# Designing a Nanobody Against Translation Initiation Factor IF-1

Our target is translation initiation factor IF-1 from Candidatus Dojkabacteria bacterium.

Target sequence: MPDVKSANELKTESVTVEGEVIDILPGLEYMVRIDYNGIQHDVKCYVSGKMRTHYIQLTKGDQVRVEISLYDINQGRITYRLTKRAMSQPPRRPKK

Starting nanobody, numbered sequentially rather than by an antibody scheme: EVQLVESGGGLVQAGGSLRLSCVASGITLEGHNLAWYRQPPGNERDWVATILGELTLYADSVKGRFTVSRDNAKNTLYLQMNSLEPEDTATYYCWDREADIWGQGTLVTVSS

This is the structural model for those sequences.
């Protein structure tokens, strides 16, 4: 019997591509458009925990690196902002 | 009954070409997220290629050598494999995400 990956194991595999944020969605999600071999594809993405802890904000037009799920290529995770600009500061505590 | 059946595997010399087929019955492949995977002897299954609509994605190890395609009229997924290398030796499987099914596999052996 061939050793075939289960659906759960497939959910952890991804392919890394680059794309552009085209929309900001509720719940800290983003629509990212990739262009692969001349074909545009829109991927709904959440941001990586690393980006959240570094307060990296995304806006429409930002170039990003995305890990697209091999289980569902309509879903992905943004891991890096390629557009160069300063990171957002953490929320400041109120002064006295 | 839903099935995927691969064919087209065989023995080929390095530098050669093969075309694999994956024929579906009981489901329609058009619009589905479809993929080829391969399992080298004694190793884990590796992703090879994915097609959804016109979008195709490839593992780095096969880019430029392999082409995935789909013929909707024949309800068949293809993998054209060119410039084959001994490292391409594996059992090749097709997968349909929406049905969450795999074919039985077809063996490709690339000799040096």
């Amino acid at each position: 019997m061939p050793d075939v990956k289960s659906a759960n194991e497939l959910k952890t595999e991804s392919v890394t591509v680059e794309g552009e944020v085209i929309d900001i969605l509720p719940g800290l999600e983003y629509m990212v458009r990739i262009d692969y071999n001349g074909i545009q594809h829109d991927v709904k993405c959440y941001v990586s925990g690393k980006m959240r802890t570094h307060y990296i904000q995304l806006t429409k037009g930002d170039q990003v690196r995305v890990e697209i799920s091999l289980y569902d290529i309509n879903q992905g995770r943004i891991t890096y902002r390629l557009t160069k600009r300063a990171m957002s500061q953490p929320p400041r505590r109120p002064k006295k | 009954e839903v099935q995927l059946v691969e064919s087209g595997g065989g023995l080929v010399q390095a530098g050669g070409s093969l075309r694999l087929s994956c024929v579906a019955s009981g489901i329609t492949l058009e619009g589905h997220n479809l993929a080829w995977y391969r399992q080298p002897p004694g190793n884990e299954r590796d992703w090879v290629a994915t097609i959804l609509g016109e979008l195709t994605l490839y593992a780095d190890s096969v880019k430029g050598r392999f082409t995935v395609s789909r013929d909707n009229a024949k309800n068949t997924l293809y993998l054209q494999m060119n410039s084959l290398e001994p490292e391409d030796t594996a059992t090749y499987y097709c997968w349909d995400r929406e049905a969450d099914i795999w074919g039985q596999g077809t063996l490709v052996t690339v000799s040096s």

Every structure and binding effect here is a computed prediction; nothing has been measured.

## 1. Leu55 to Phe

Relative to the starting design, Leu55 to Phe greatly strengthens the predicted association with the target. In the binder's CDR2, leucine rests against the target's His41. Phenylalanine keeps that contact and also reaches Ile34, Tyr36, Ile39 and Ile73. Its broad, nonpolar ring probably fills a largely hydrophobic pocket that leucine leaves partly empty. We carry Phe55 forward.

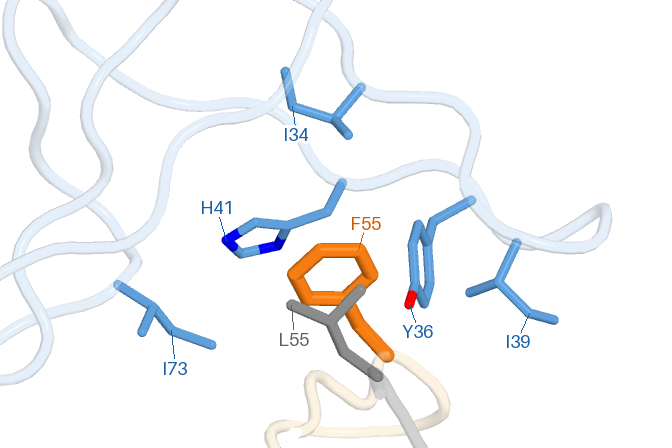
Leu55 to Phe, with the old side chain gray, the new one orange, and target residues Ile34, Tyr36, Ile39, His41 and Ile73 blue. Throughout, dashed lines are the polar contacts of just the one model drawn; the text goes by what most predictions agree on, which may be fewer bonds.

## 2. Arg97 to Lys

Now a change in the binder's CDR3: Arg97 to Lys. The predicted outcome for binding is essentially no change. Arginine lies against the target's Tyr71 and Asp72, hydrogen bonding to the Tyr71 backbone and forming a salt bridge with Asp72. Lysine touches both residues but makes neither bond, which suggests those bonds are dispensable. Elsewhere, binder Trp102 gains target Val4, while binder Phe55 loses target Ile39. We keep arginine.

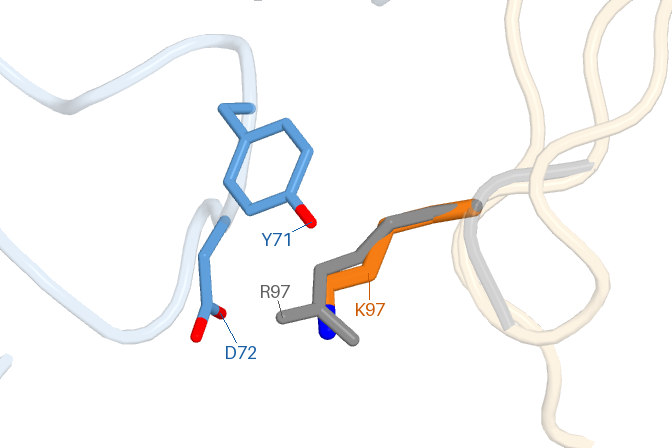
Arg97 to Lys beside target Tyr71 and Asp72, with the old binder laid onto the new pose.

## 3. Leu52 to Ile

After Leu52 to Ile, the predicted affinity is lower than that of the best design so far. Either side chain at this CDR2 position touches the target's Ile73, so the contacts don't explain the loss. Isoleucine branches closer to the backbone and may simply fit less comfortably. Leucine stays.

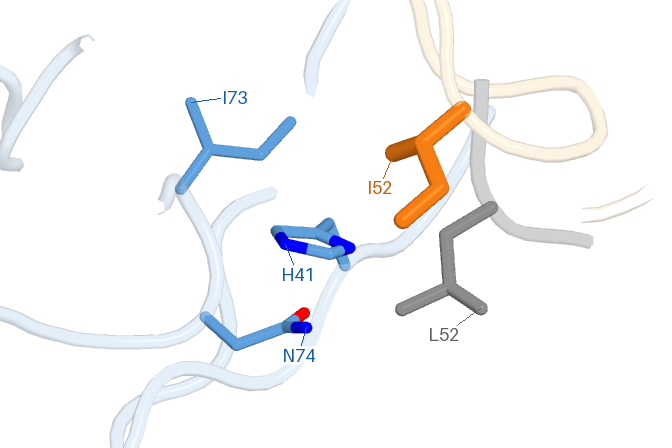
Leu52 to Ile, with target His41, Ile73 and Asn74.

## 4. Phe55 to Tyr

Honestly, the Phe55 to Tyr mutant looks like a big step backward in predicted binding. Phenylalanine nestles among the target's Ile34, Tyr36, Ile39, His41 and Ile73, but with tyrosine the binder cannot be placed reliably. The only addition is a hydroxyl, so perhaps the pocket lacks room for it, or buries it without a hydrogen bond partner. We keep phenylalanine.

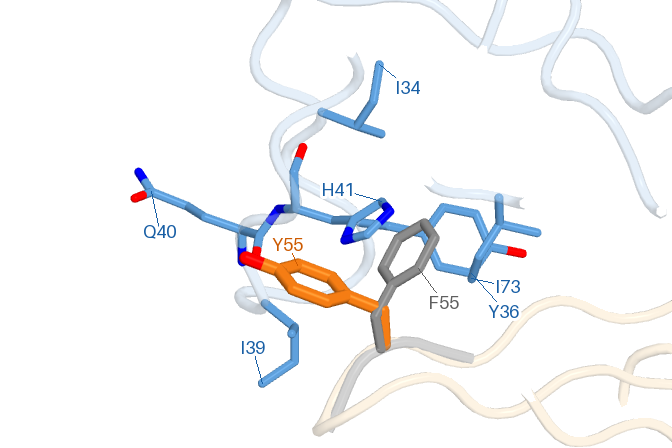
Phe55 to Tyr, laid onto the earlier pose, among target Ile34, Tyr36, Ile39, His41 and Ile73.

## 5. Trp95 to Ile

Relative to the best design so far, Trp95 to Ile sharply weakens the modelled association. This CDR3 tryptophan leans on the target's Tyr71, whereas isoleucine finds no lasting contact, and the binder shifts. Its Phe55 loses target Ile39. Its Arg97 stops packing against target Asp72 and moves its hydrogen bond from the backbone of Tyr71 to that of Leu70. The large indole ring seems to help seat the whole binder, and it stays.

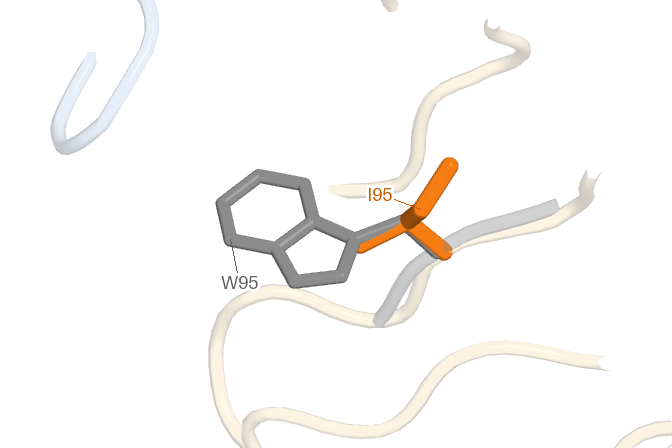
Trp95 to Ile, with the old binder laid onto the new pose and no target residue near enough to draw.

## 6. Arg97 to Asn

We change the binder's Arg97 to Asn. The outcome for predicted binding is a steep decline. Asparagine retains the hydrogen bond to the target's Tyr71 backbone, but gives up the Asp72 salt bridge and the packing against both residues. Remember that lysine loses the salt bridge at no evident cost, so that loss alone is an unlikely explanation. Arginine remains.

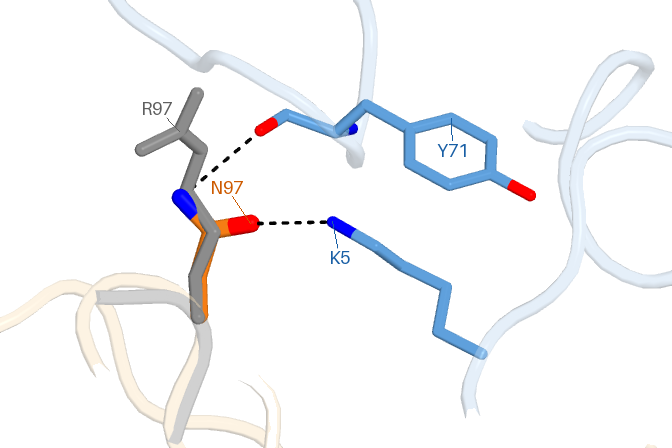
Arg97 to Asn near target Lys5 and Tyr71, with the old binder laid onto the new pose.

## 7. Phe55 to Ser

After Phe55 to Ser, the computed affinity is far lower. Where the ring spans the target's pocket from Tyr36 to Ile73, serine offers only a short, polar side chain, and no dependable binding arrangement emerges. Presumably the hydrophobic pocket goes unfilled. We stay with Phe55.

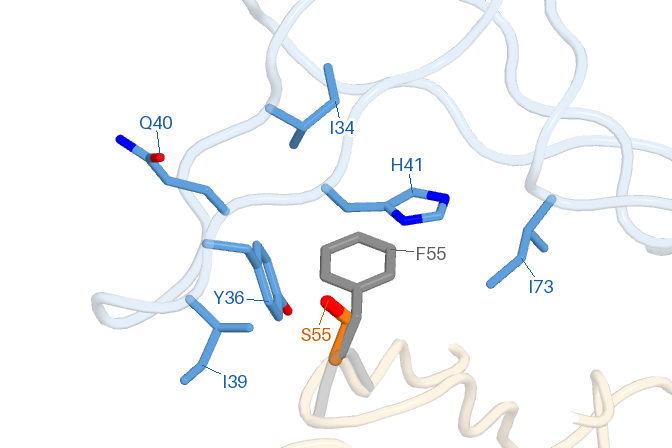
Phe55 to Ser, laid onto the earlier pose, among target Ile34, Tyr36, Ile39, His41 and Ile73.

## 8. Thr50 to Val

Frankly, the Thr50 to Val mutant looks like a major setback in the predictions. Threonine, in CDR2, sits against the target's Ile73; with valine, the binder's position becomes uncertain. These side chains are nearly the same shape, with a methyl replacing a hydroxyl. That hydroxyl may matter, perhaps within the binder itself, but the target contacts don't show why. Threonine stays.

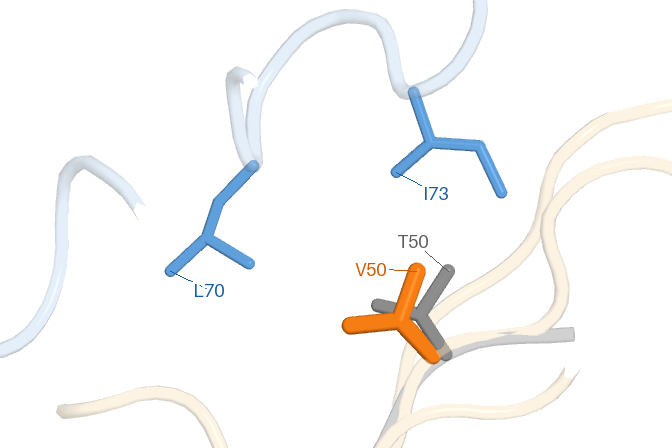
Thr50 to Val, laid onto the earlier pose, beside target Leu70 and Ile73.

## 9. Leu52 to Asp

Compared with the best design so far, Leu52 to Asp greatly weakens the predicted association. Leucine gives the target's Ile73 a nonpolar partner, while the aspartate mutant has no convincing placement. A likely reason is the cost of stripping water from a charged group to set it against hydrocarbon. We keep Leu52.

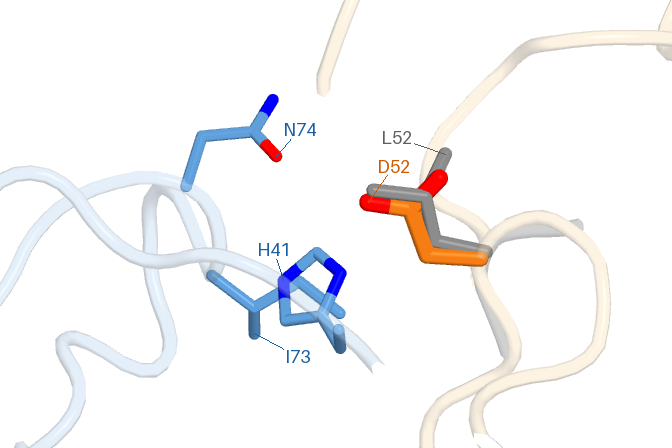
Leu52 to Asp, laid onto the earlier pose, near target His41, Ile73 and Asn74.

## 10. Arg97 to Gly

Here the mutation is Arg97 to Gly. Predicted binding comes out about the same. Arginine's contacts with the target's Tyr71 and Asp72 disappear, and glycine holds none of its own. Meanwhile, binder Asn33 gains a hydrogen bond to the backbone of target Leu70, which may compensate. So the whole side chain can go, and lost contacts alone don't explain why asparagine fares so poorly at position 97. With nothing gained overall, we keep arginine.

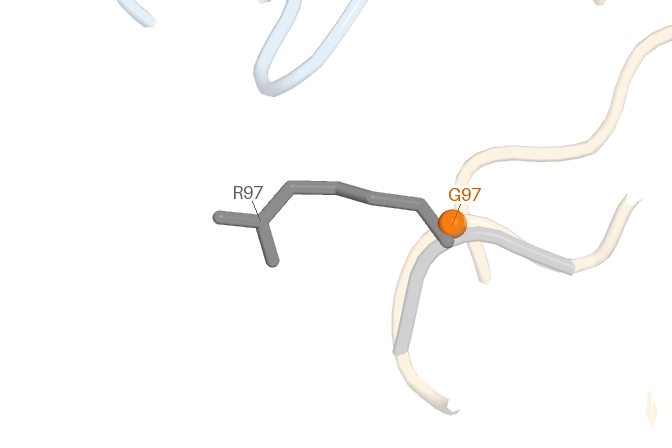
Arg97 to Gly, with the old binder laid onto the new pose and no target residue near enough to draw.

## 11. Thr50 to Leu

After Thr50 to Leu, the expected affinity is much lower. Threonine's contact with the target's Ile73 gives way to a complex too uncertain to interpret. Leucine could crowd the site, but valine also does badly without the extra length. What they share is the missing hydroxyl, so a purely nonpolar group seems unsuitable here. Thr50 remains.

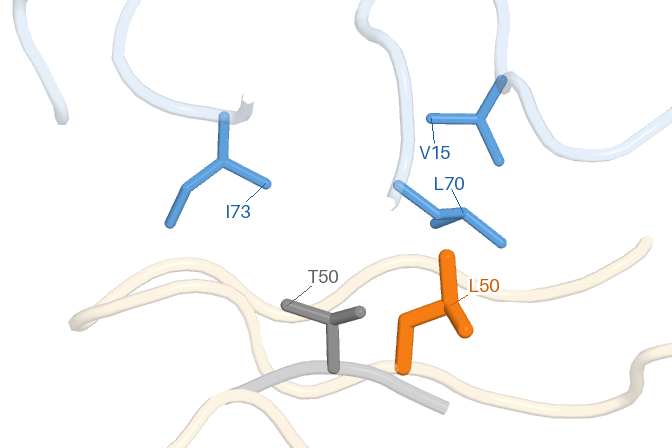
Thr50 to Leu, with target Val15, Leu70 and Ile73.

## 12. Phe55 to Pro

Honestly, the Phe55 to Pro mutant looks like a long step backward for modelled binding. With the aromatic ring gone from the pocket around the target's Tyr36 and His41, the binder has no trustworthy placement. Proline probably cannot reach as far, and its constrained backbone may also distort CDR2. We keep phenylalanine.

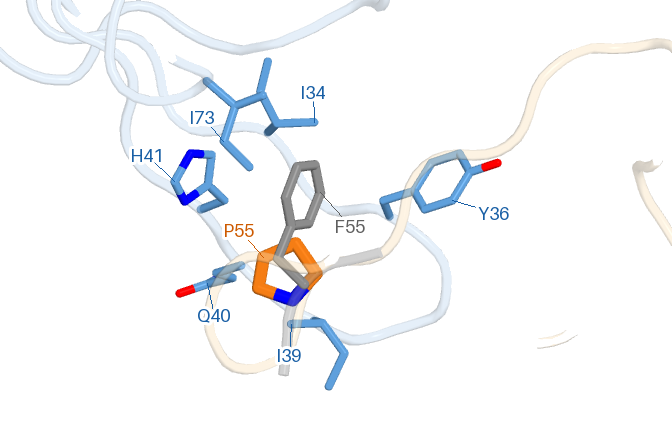
Phe55 to Pro, laid onto the earlier pose, among target Ile34, Tyr36, Ile39, His41 and Ile73.

## 13. Leu57 to Val

Relative to the best design so far, Leu57 to Val weakens the predicted association. This CDR2 leucine meets the target's Tyr36. The shorter valine meets Val15 instead, and binder Phe55 loses target Ile34 and Ile39. In the binder's framework, Arg45 picks up hydrogen bonds with target Asp3 and Lys5 and a contact with Val4, apparently too little to compensate. Leucine's reach may help keep Phe55 seated, and we retain it.

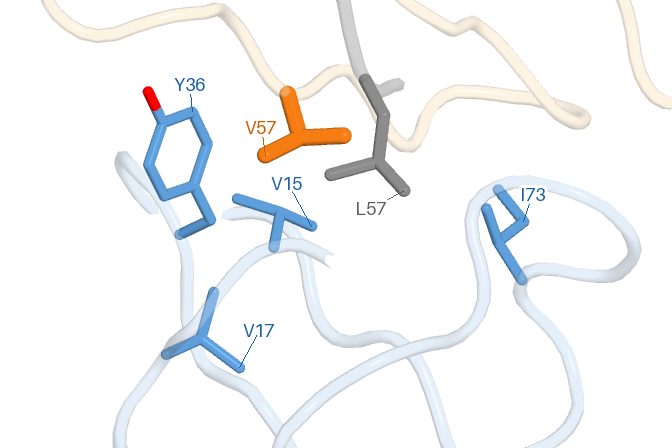
Leu57 to Val, with target Val15, Val17, Tyr36 and Ile73.

## 14. Asn33 to Gln

Now a change in the binder's CDR1: Asn33 to Gln. The predicted outcome for binding is an improvement. Asparagine only grazes the target loop from Leu70 to Ile73. Glutamine hydrogen bonds to the backbones of Leu70 and Ile73 and lies against Asp72 and Ile73. Its extra methylene plausibly brings the amide within reach of that backbone.

The binder's framework gains contacts too: Tyr37 meets target Lys5, Gln39 hydrogen bonds to target Asp3, and Trp102 meets target Val4. We carry Gln33 forward alongside Phe55.

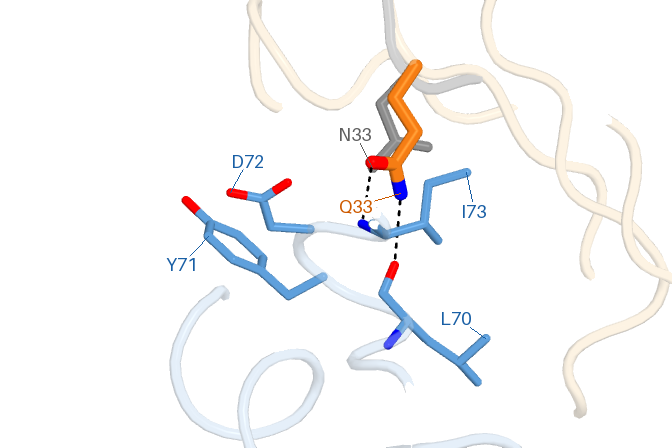
Asn33 to Gln beside target Leu70, Tyr71, Asp72 and Ile73, with the old binder laid onto the new pose.

## 15. Glu54 to Gly

After Glu54 to Gly, the computed affinity is about the same as that of the best design so far. This CDR2 position merely brushes the target's Ile39 with either residue, so the acidic side chain seems to contribute little. We leave Glu54 in place.

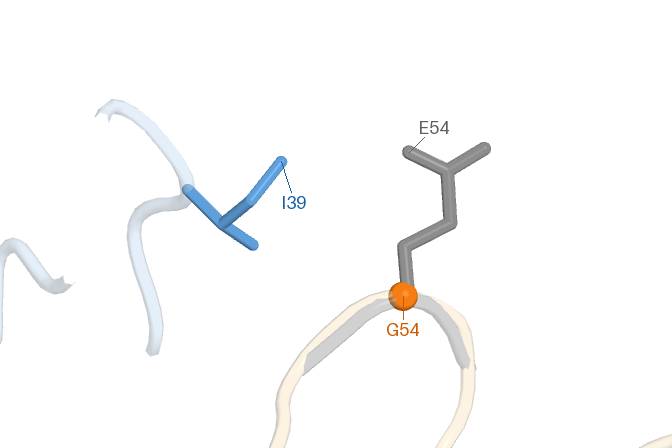
Glu54 to Gly, next to target Ile39.

## 16. Tyr58 to Phe

Honestly, the Tyr58 to Phe mutant looks like a wash for predicted binding. Both rings make only glancing contact from CDR2 to the target's Tyr36. The hydroxyl we remove appears to have little role at the interface. Tyr58 stays.

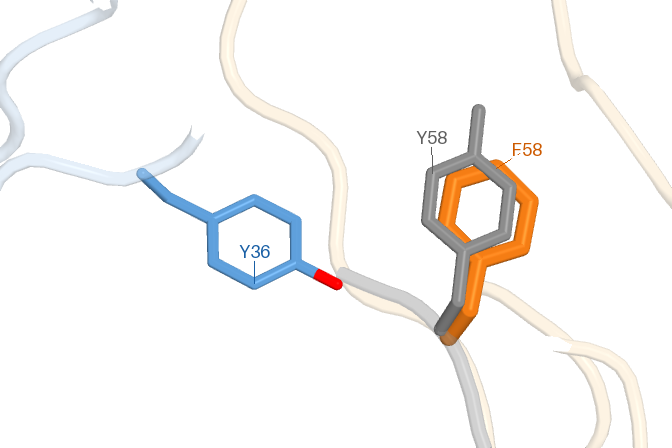
Tyr58 to Phe, next to target Tyr36.

## 17. Thr50 to Asp

Against the best design so far, Thr50 to Asp severely weakens the modelled association. Threonine rests on the target's Ile73, but with aspartate we get no reliable picture of the complex. A charge is probably unwelcome beside that nonpolar residue. Taken with valine and leucine, this suggests the site prefers threonine's combination of small size, neutrality and a hydroxyl. We keep it.

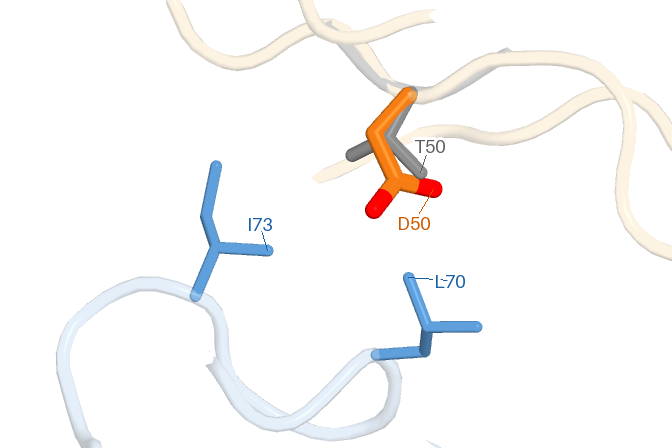
Thr50 to Asp, laid onto the earlier pose, beside target Leu70 and Ile73.

## 18. Arg97 to Lys

With Gln33 now in the binder, we again change Arg97 to Lys. The outcome is no real change in predicted binding. As before, lysine stays against the target's Tyr71 and Asp72 without arginine's hydrogen bond or salt bridge. Binder Tyr37 also loses target Lys5. Those bonds again seem optional, and we keep Arg97.

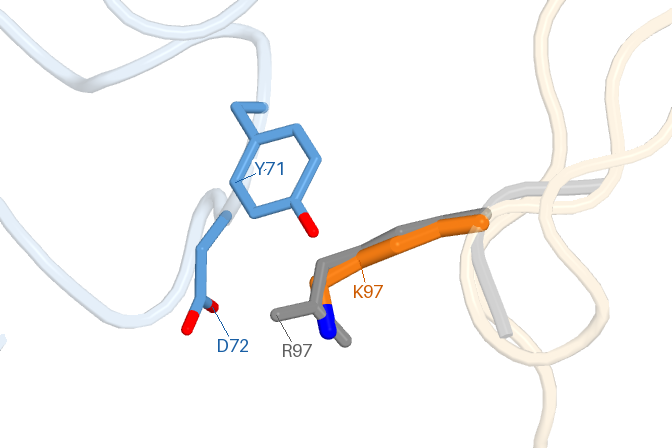
Arg97 to Lys, beside target Tyr71 and Asp72.

## What this target wants from a binder

The best design overall combines Leu55 to Phe with Asn33 to Gln. It is predicted to bind far better than the starting nanobody, and its interface is modelled with confidence.

Final sequence: EVQLVESGGGLVQAGGSLRLSCVASGITLEGHQLAWYRQPPGNERDWVATILGEFTLYADSVKGRFTVSRDNAKNTLYLQMNSLEPEDTATYYCWDREADIWGQGTLVTVSS

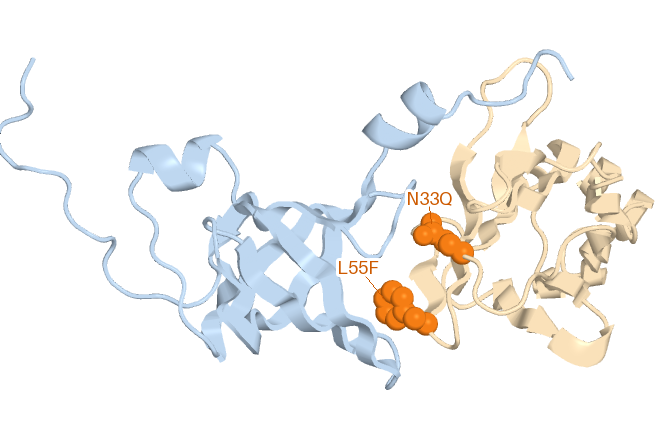
The whole final complex, with the target pale blue, the binder pale orange, and the changed side chains, Gln33 and Phe55, as orange spheres.

So what do the predictions favor? First, a nonpolar aromatic ring at binder position 55, among the target's Ile34, Tyr36, Ile39, His41 and Ile73. Second, an amide at position 33 long enough to reach the backbone of target Leu70 and Ile73.

Around these, they favor keeping the binder's Thr50 and Leu52 against target Ile73, its Leu57 against target Tyr36, and its bulky Trp95 against target Leu10 and Tyr71. The binder's framework residues Tyr37, Gln39, Arg45 and Trp102 meet the target's N-terminal stretch, and its Trp47 covers target Val15 and Leu70, though no mutant tests their importance. Binder positions 54 and 58 tolerate the mutations tried, and position 97 accepts lysine or glycine.

The predictions argue against tyrosine, serine or proline at 55, valine or leucine at 50, aspartate at 50 or 52, and asparagine at 97. They also disfavor the beta-branched replacements tried at 52, 57 and 95. This target appears to want nonpolar side chains of a particular shape and reach, with polar groups placed where they can meet its backbone.